Engineer: The target is a CRM domain-containing protein: MLTGKQKRFLRAEAHHLTPIFQVGKGGVNENMITQIKEALEVRELIKVAILQNNNDDKHQVAEDLAAGAGAELVQLIGHTVVLYKESRENKTIKLP

The starting binder is a nanobody: EVQLVESGGGLVQAGGSLRLSCVASGITLSKSLNAWYRQPPGNERDWVATIFLRGARLADSVKGRFTVSRDNAKNTLYLQMNSLEPEDTATYYCWDAKKDIWGQGTLVTVSS

Here is the predicted structure of the unmutated complex.
């Protein structure tokens, strides 16, 4: 859905964001996905931290978050996930 | 004008408690999501807690010790901090996601 140019733009916009959320030992669950959807509706572009714990594959966590929230996975760098979803009521980001 | 003002910081002994407040004006906190962050001296700003429409999430480092809440009638976000440790020493900031606005911070110092 996003073009390469659009992803590059979003990665630049996300560079200075602070994570609003941590995924810990419990992994991804339905309540977390609901909260991620809320955050994306408010802020379209969010950063989520994946805590280093022994049992989670960070790539699987990132994919589960994106799929569950109906969001684009913009970036996974280190243990930080950047998600994008166009807001229905708070459209702010203008994609190139 | 949109503004967030934190208060309630101070000096406290390890094991003690503090309650931080963040009063909002010019925005309605209940129509957004809100978070607490902290910046320890000489370090980057760290996420502490976020309050959503349903429920809240806290950083693993503060789970069981901190609670976040919001009083919609007073348009005020709270952070209750119990069992404080020296590692909790930081300037604490509140953040409103919808307007992407930060308060000016309140200093918490936890001594041994």
């Amino acid at each position: 859905m996003l073009t390469g140019k659009q992803k590059r733009f979003l990665r630049a916009e996300a560079h200075h964001l602070t994570p609003i959320f941590q995924v810990g030992k419990g992994g991804v669950n339905e309540n977390m996905i609901t909260q991620i959807k809320e955050a994306l509706e408010v802020r379209e572009l969010i950063k989520v931290a994946i805590l280093q714990n022994n049992n989670d594959d960070k790539h699987q966590v990132a994919e589960d978050l994106a799929a569950g929230a109906g969001a684009e996975l913009v970036q996974l760098i280190g243990h930080t996930v950047v998600l994008y979803k166009e807001s229905r009521e708070n459209k702010t980001i203008k994609l190139p | 004008e949109v503004q967030l003002v934190e208060s309630g910081g101070g000096l406290v002994q390890a094991g003690g408690s503090l309650r931080l407040s963040c009063v909002a004006s010019g925005i309605t906190l209940s129509k957004s999501l809100n978070a607490w962050y902290r910046q320890p001296p000489g370090n980057e700003r760290d996420w502490v807690a976020t309050i959503f429409l349903r429920g809240a999430r806290l950083a693993d480092s503060v789970k069981g010790r901190f609670t976040v809440s919001r009083d919609n009638a007073k348009n005020t976000l709270y952070l209750q901090m119990n069992s404080l440790e020296p590692e909790d020493t930081a300037t604490y900031y509140c953040w409103d996601a919808k307007k992407d606005i930060w308060g000016q911070g309140t200093l918490v110092t936890v001594s041994s």

Where do they meet?

Analyst: The binder's framework and CDR2 lie along a target loop, Thr18 to Gln22. CDR1 and CDR2 meet the target helix bearing Gln35, Glu38, Ala39 and Val42, while CDR3 reaches target Arg43. Numbering is sequential along each chain, not by antibody convention. Every structure, gain, loss and tie here is a computational estimate rather than a measurement.

Engineer: Leu53→Pro in the binder: good idea or bad idea for binding?

Analyst: Good idea; predicted affinity rises sharply. This CDR2 position trades a backbone hydrogen bond to target Glu38 for packing against it, and binder Lys98 gains a hydrogen bond to target Asn90. Proline's ring may hold the loop in a shape that suits the helix. This becomes the running best.

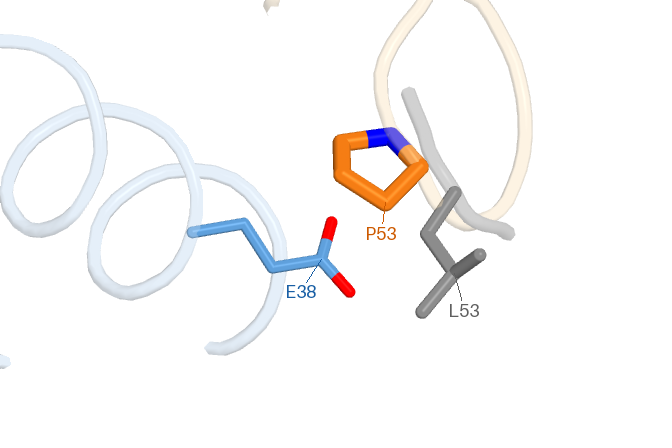
Leu53→Pro beside target Glu38, with the old side chain gray, the new one orange and target residues blue. The close-ups each come from a single predicted structure, whose polar contacts are dashed; the discussion ignores those that don't recur across predictions.

Engineer: Would Ser32→Tyr bind more weakly than the running best, or more strongly?

Analyst: More weakly, by prediction. In CDR1, serine only grazes target Val42. Tyrosine finds no lasting contact, and binder Lys98 loses its packing on that valine, so the added bulk seems to buy nothing.

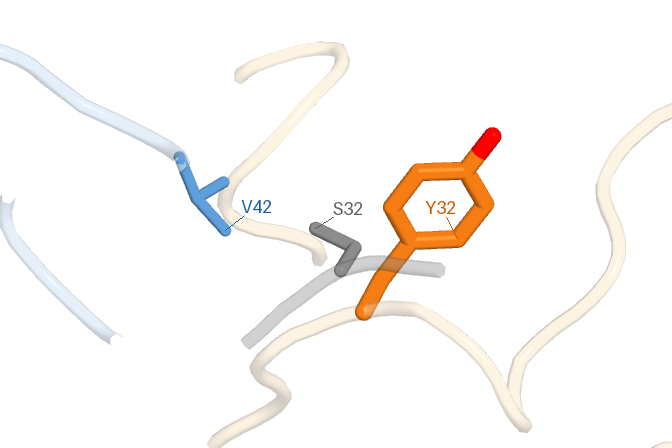
Ser32→Tyr near target Val42.

Engineer: Is Arg57→Ser worse at binding than the running best?

Analyst: No, they're predicted to be comparable. This CDR2 arginine rests against target Phe21, Met32 and Gln35 and hydrogen-bonds to the last. Serine keeps only the Phe21 contact, suggesting the others are dispensable. The mutation isn't kept.

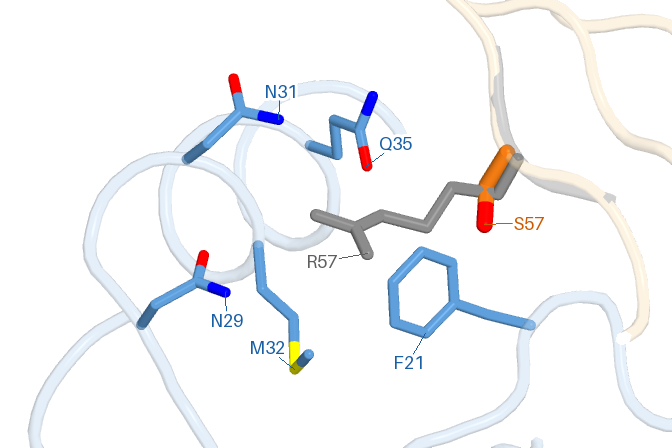
Arg57→Ser with target Phe21, Met32 and Gln35.

Engineer: Is Asp100→Trp a good idea or a bad one?

Analyst: A bad one; computed binding drops. The CDR3 aspartate forms a salt bridge with target Arg43. Tryptophan lies against target Leu17 and Arg43 but cannot pair charges. Its bulk, the lost charge or both could be responsible.

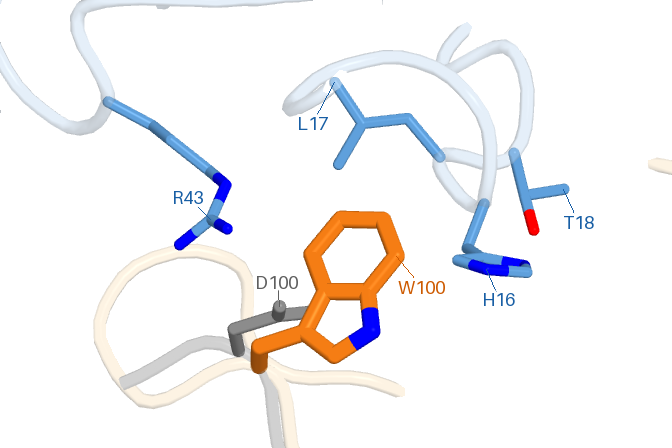
Asp100→Trp with target Leu17 and Arg43.

Engineer: Would Thr50→Met bind more weakly or more strongly?

Analyst: Far more weakly, the prediction says. This CDR2 threonine hydrogen-bonds to the backbone of target Ile20, and with methionine the binder has no reliable placement. A short polar side chain probably suits that exposed backbone better than a long hydrophobic one.

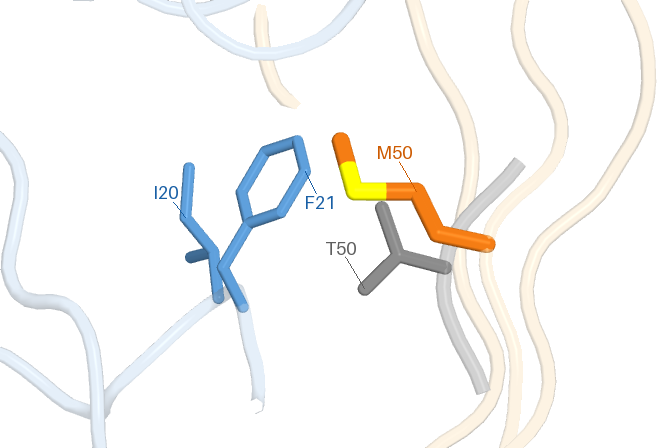
Thr50→Met with target Ile20 and Phe21.

Engineer: Is Leu33→Gly worse than the running best?

Analyst: Yes, predicted binding is much worse. The CDR1 leucine sits against target Ala39, whereas the glycine design cannot be positioned with confidence. Removing the side chain may both strip hydrophobic cover from the helix and loosen the binder's backbone.

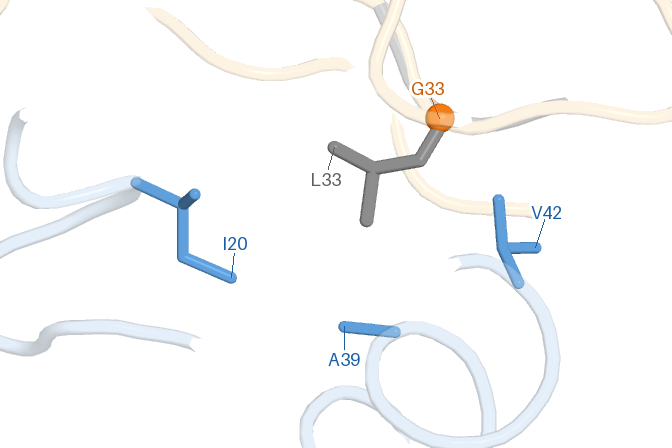
Leu33→Gly laid onto the earlier design's pose, with target Ile20, Ala39 and Val42.

Engineer: Trp95→Tyr: good or bad for binding?

Analyst: Bad; modelled affinity falls steeply. In CDR3, tryptophan spans target Ile20 and Arg43. Tyrosine replaces that packing with a hydrogen bond to the arginine, and binder Asp100 gains one to target His16. These polar links apparently cannot replace the broad ring.

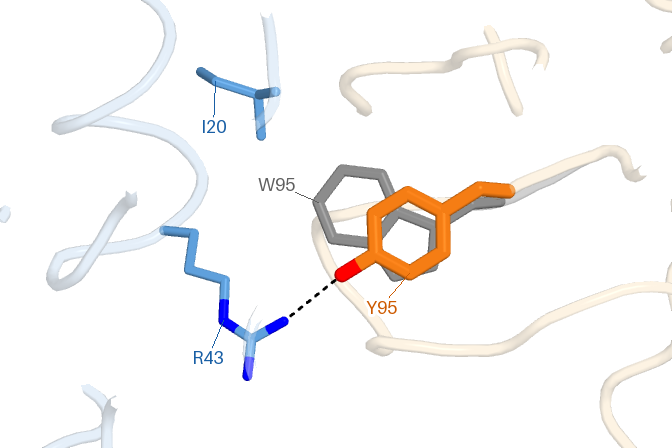
Trp95→Tyr with target Ile20 and Arg43.

Engineer: Would Gly55→Leu weaken binding or strengthen it?

Analyst: It is expected to weaken it greatly. Either residue only brushes target Gln35, but neighbouring binder Arg54 loses its backbone hydrogen bond to that glutamine and its salt bridge with target Glu38. Glycine may permit a CDR2 turn that leucine strains.

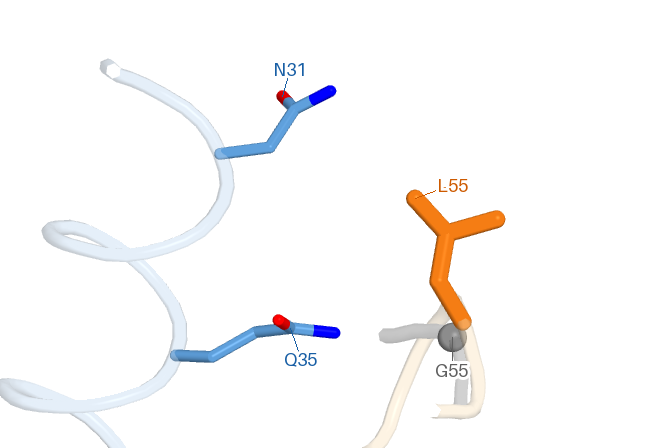
Gly55→Leu near target Asn31 and Gln35.

Engineer: Is Lys31→Gly/Asp100→Glu a worse binder than the running best?

Analyst: Yes, it's computed to be worse. Binder position 31 in CDR1 hardly reaches target Val42 either way. Glu100 keeps the salt bridge with target Arg43 and adds packing and a hydrogen bond with target His16, while binder Arg54's backbone bond moves from target Gln35 to Glu38. These contacts don't explain the drop, and neither mutation can be singled out.

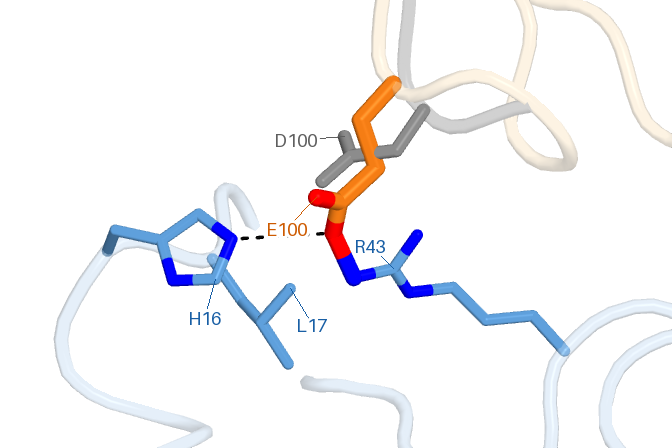
Asp100→Glu with target His16, Leu17 and Arg43.

Engineer: What about Leu33→Val/Pro53→Leu, good idea or bad?

Analyst: Bad; predicted binding drops a long way. The binder adopts a different pose: position 33 leaves target Ala39 for target Ile33 and Gly68, and position 53 leaves target Glu38 for Glu63, Asp64 and Ala67. Shortening one hydrophobic contact while giving up the proline may destabilize the original fit.

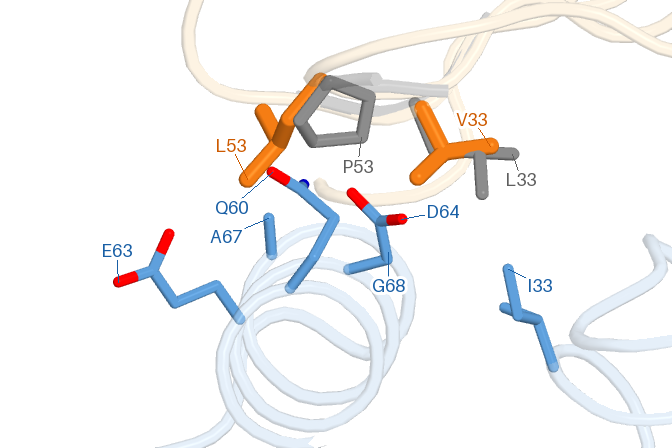
Leu33→Val/Pro53→Leu with the old binder laid onto the new pose, near target Ile33, Glu63, Asp64, Ala67 and Gly68.

Engineer: Would Phe52→Leu/Ala56→Ser be weaker or stronger?

Analyst: Weaker, by prediction. In CDR2, Leu52 keeps phenylalanine's contacts with target Phe21 and Gln35 and adds Glu38 and Ala39. Ser56 makes a backbone hydrogen bond to target Gln35, which alanine merely skims. An aromatic partner for target Phe21 may outweigh these additions, though the mutations aren't separated.

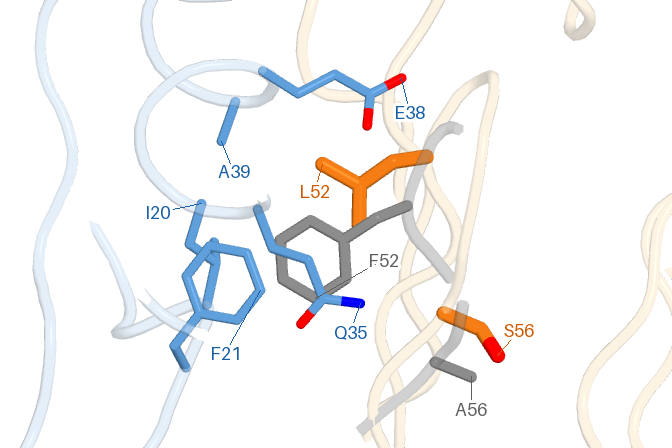
Phe52→Leu/Ala56→Ser with target Phe21, Gln35, Glu38 and Ala39.

Engineer: Is Thr50→Ile worse at binding?

Analyst: Yes, far worse in the model. Isoleucine branches like threonine but lacks its hydroxyl, and the bond to target Ile20's backbone disappears. Binder Trp47 also loses its bond to that backbone and its packing on target Phe21. As with methionine, this points to a need for something small and polar.

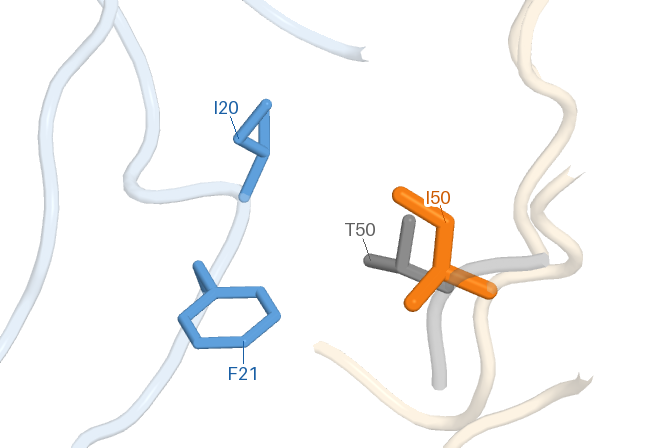
Thr50→Ile with target Ile20 and Phe21.

Engineer: Thr50→Met/Gly55→Tyr: good idea or bad?

Analyst: Bad; expected affinity plunges. Where threonine bonds to target Ile20 and glycine grazes target Gln35, there is now no dependable pose. Met50 alone has that effect, so tyrosine's own contribution is unclear.

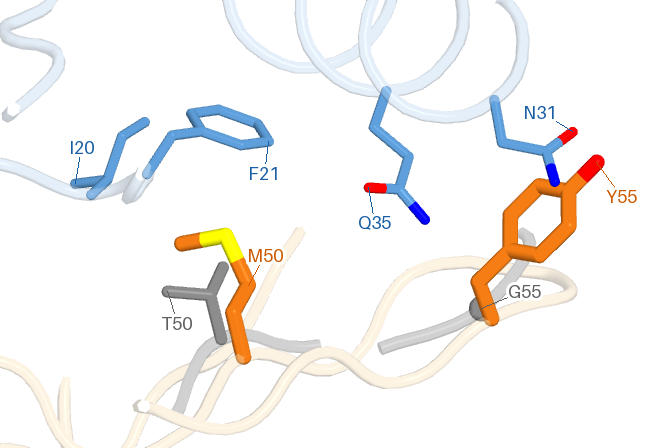
Thr50→Met/Gly55→Tyr with target Ile20, Phe21, Asn31 and Gln35.

Engineer: Would Asp100→Gln bind more weakly or more strongly?

Analyst: Probably neither; the predictions are roughly equal. Glutamine gives up the salt bridge but packs against target Leu17 and Arg43. Elsewhere, binder Leu33 and Trp95 gain packing while binder Trp47 lets go of target Ile20. The charge therefore seems replaceable, making bulk a likelier problem for Trp100. The running best still carries only Leu53→Pro.

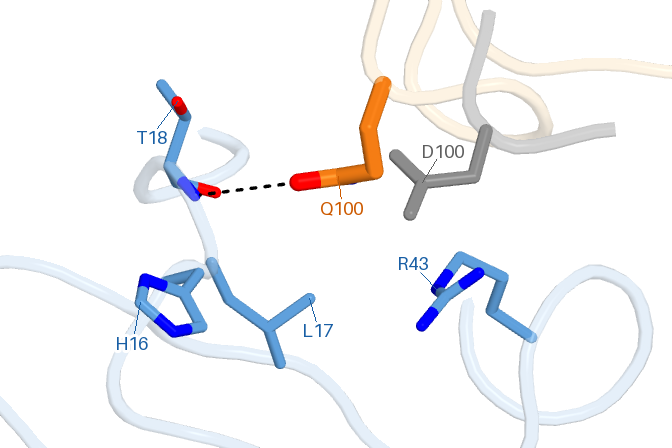
Asp100→Gln with target Leu17, Thr18 and Arg43.

Engineer: Is Arg54→Ser worse than the running best?

Analyst: No, it's predicted to bind better. This CDR2 arginine has a backbone hydrogen bond to target Gln35 and a salt bridge with target Glu38. Serine instead hydrogen-bonds to that glutamate through both backbone and side chain. A short donor may hold the carboxylate at less cost than a long, flexible one. Ser54 is carried forward.

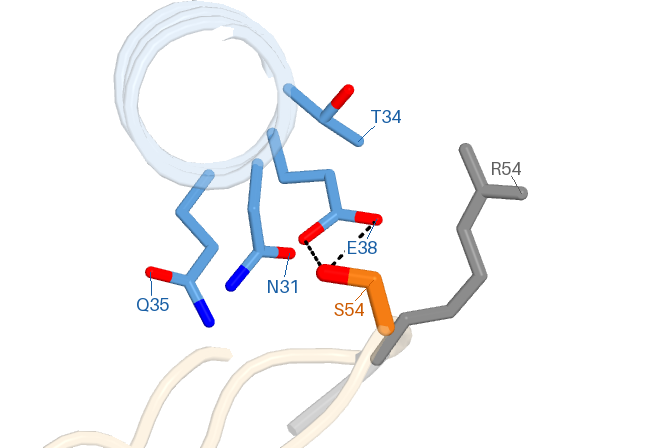
Arg54→Ser with target Gln35 and Glu38.

Engineer: Is Arg57→Ile/Asp100→Glu a good idea or a bad one?

Analyst: A good one; computed affinity rises. Ile57 packs against target Phe21 and Gln35, giving up arginine's hydrogen bond and its contact with target Met32. Glu100 keeps the salt bridge with target Arg43, touches Leu17 and hydrogen-bonds to Thr18's backbone and side chain. Binder Asp60 gains a bond to target Lys25's backbone, while binder Trp47 releases target Ile20.

Isoleucine plausibly suits the aromatic surface, and glutamate reaches further than aspartate. But Glu100 also appears in a losing design, so the credit belongs to the pair. Both join the running best.

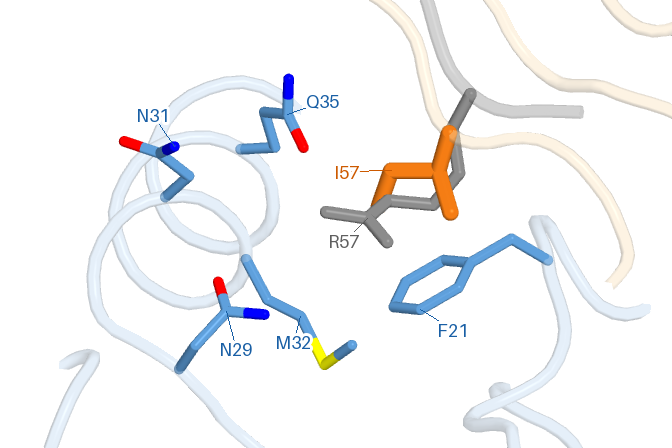
Arg57→Ile with target Phe21, Met32 and Gln35.

Engineer: Would Ala97→Leu/Lys99→Glu be weaker or stronger?

Analyst: Probably neither; modelled binding holds steady. In CDR3, Leu97 exchanges alanine's backbone bond to target Arg43 for packing on target Ile20, Ala39, Val42 and Arg43. Binder position 99 has no stable contact either way. Binder Leu33 and Glu100 lose contacts, perhaps cancelling the gain, and neither mutation is kept.

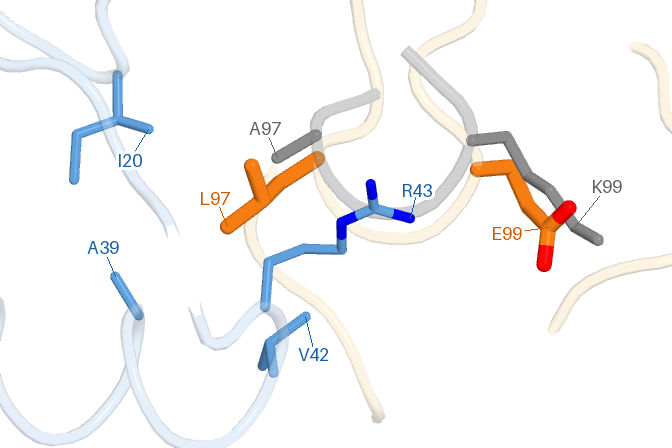
Ala97→Leu/Lys99→Glu with target Ile20, Ala39, Val42 and Arg43.

Engineer: Which design is best overall?

Analyst: Leu53→Pro/Arg54→Ser/Arg57→Ile/Asp100→Glu, which is predicted to bind far better than the start, with a confidently modelled interface: EVQLVESGGGLVQAGGSLRLSCVASGITLSKSLNAWYRQPPGNERDWVATIFPSGAILADSVKGRFTVSRDNAKNTLYLQMNSLEPEDTATYYCWDAKKEIWGQGTLVTVSS

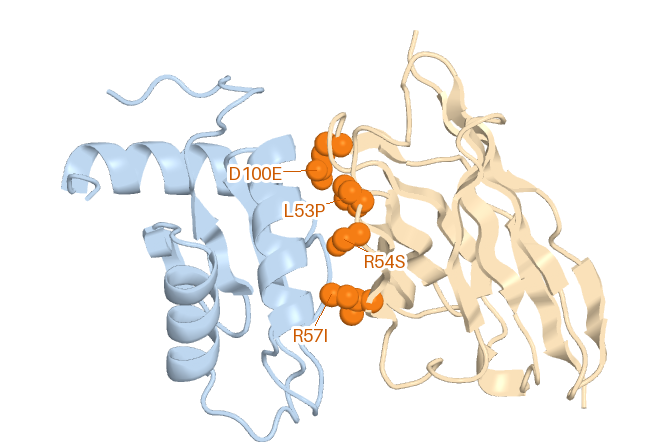
The final complex, with the target pale blue, the binder pale orange and side chains that differ from the start as orange spheres.

Engineer: What does this target want from a binder?

Analyst: Along the target's Thr18 to Gln22 loop, the predictions favor hydrogen bonds to the backbone, from binder Tyr37 and the small, polar Thr50, surrounded by aromatic packing from binder Trp47, Phe52 and Trp95. The roles of Tyr37 and Trp47 rest on contacts alone.

At the helix, they favor hydrophobic binder Leu33 against target Ala39, rigid Pro53 and a short donor, Ser54, at target Glu38, and glycine retained at binder position 55. As a pair, they favor hydrophobic binder Ile57 on target Phe21 and acidic binder Glu100 between target Thr18 and Arg43.

They argue against larger hydrophobic residues at binder positions 50 and 55, bulky aromatics at 32 and 100, stripping the side chain from 33 and shrinking the ring at 95. Extra contacts alone are no assurance of better predicted binding.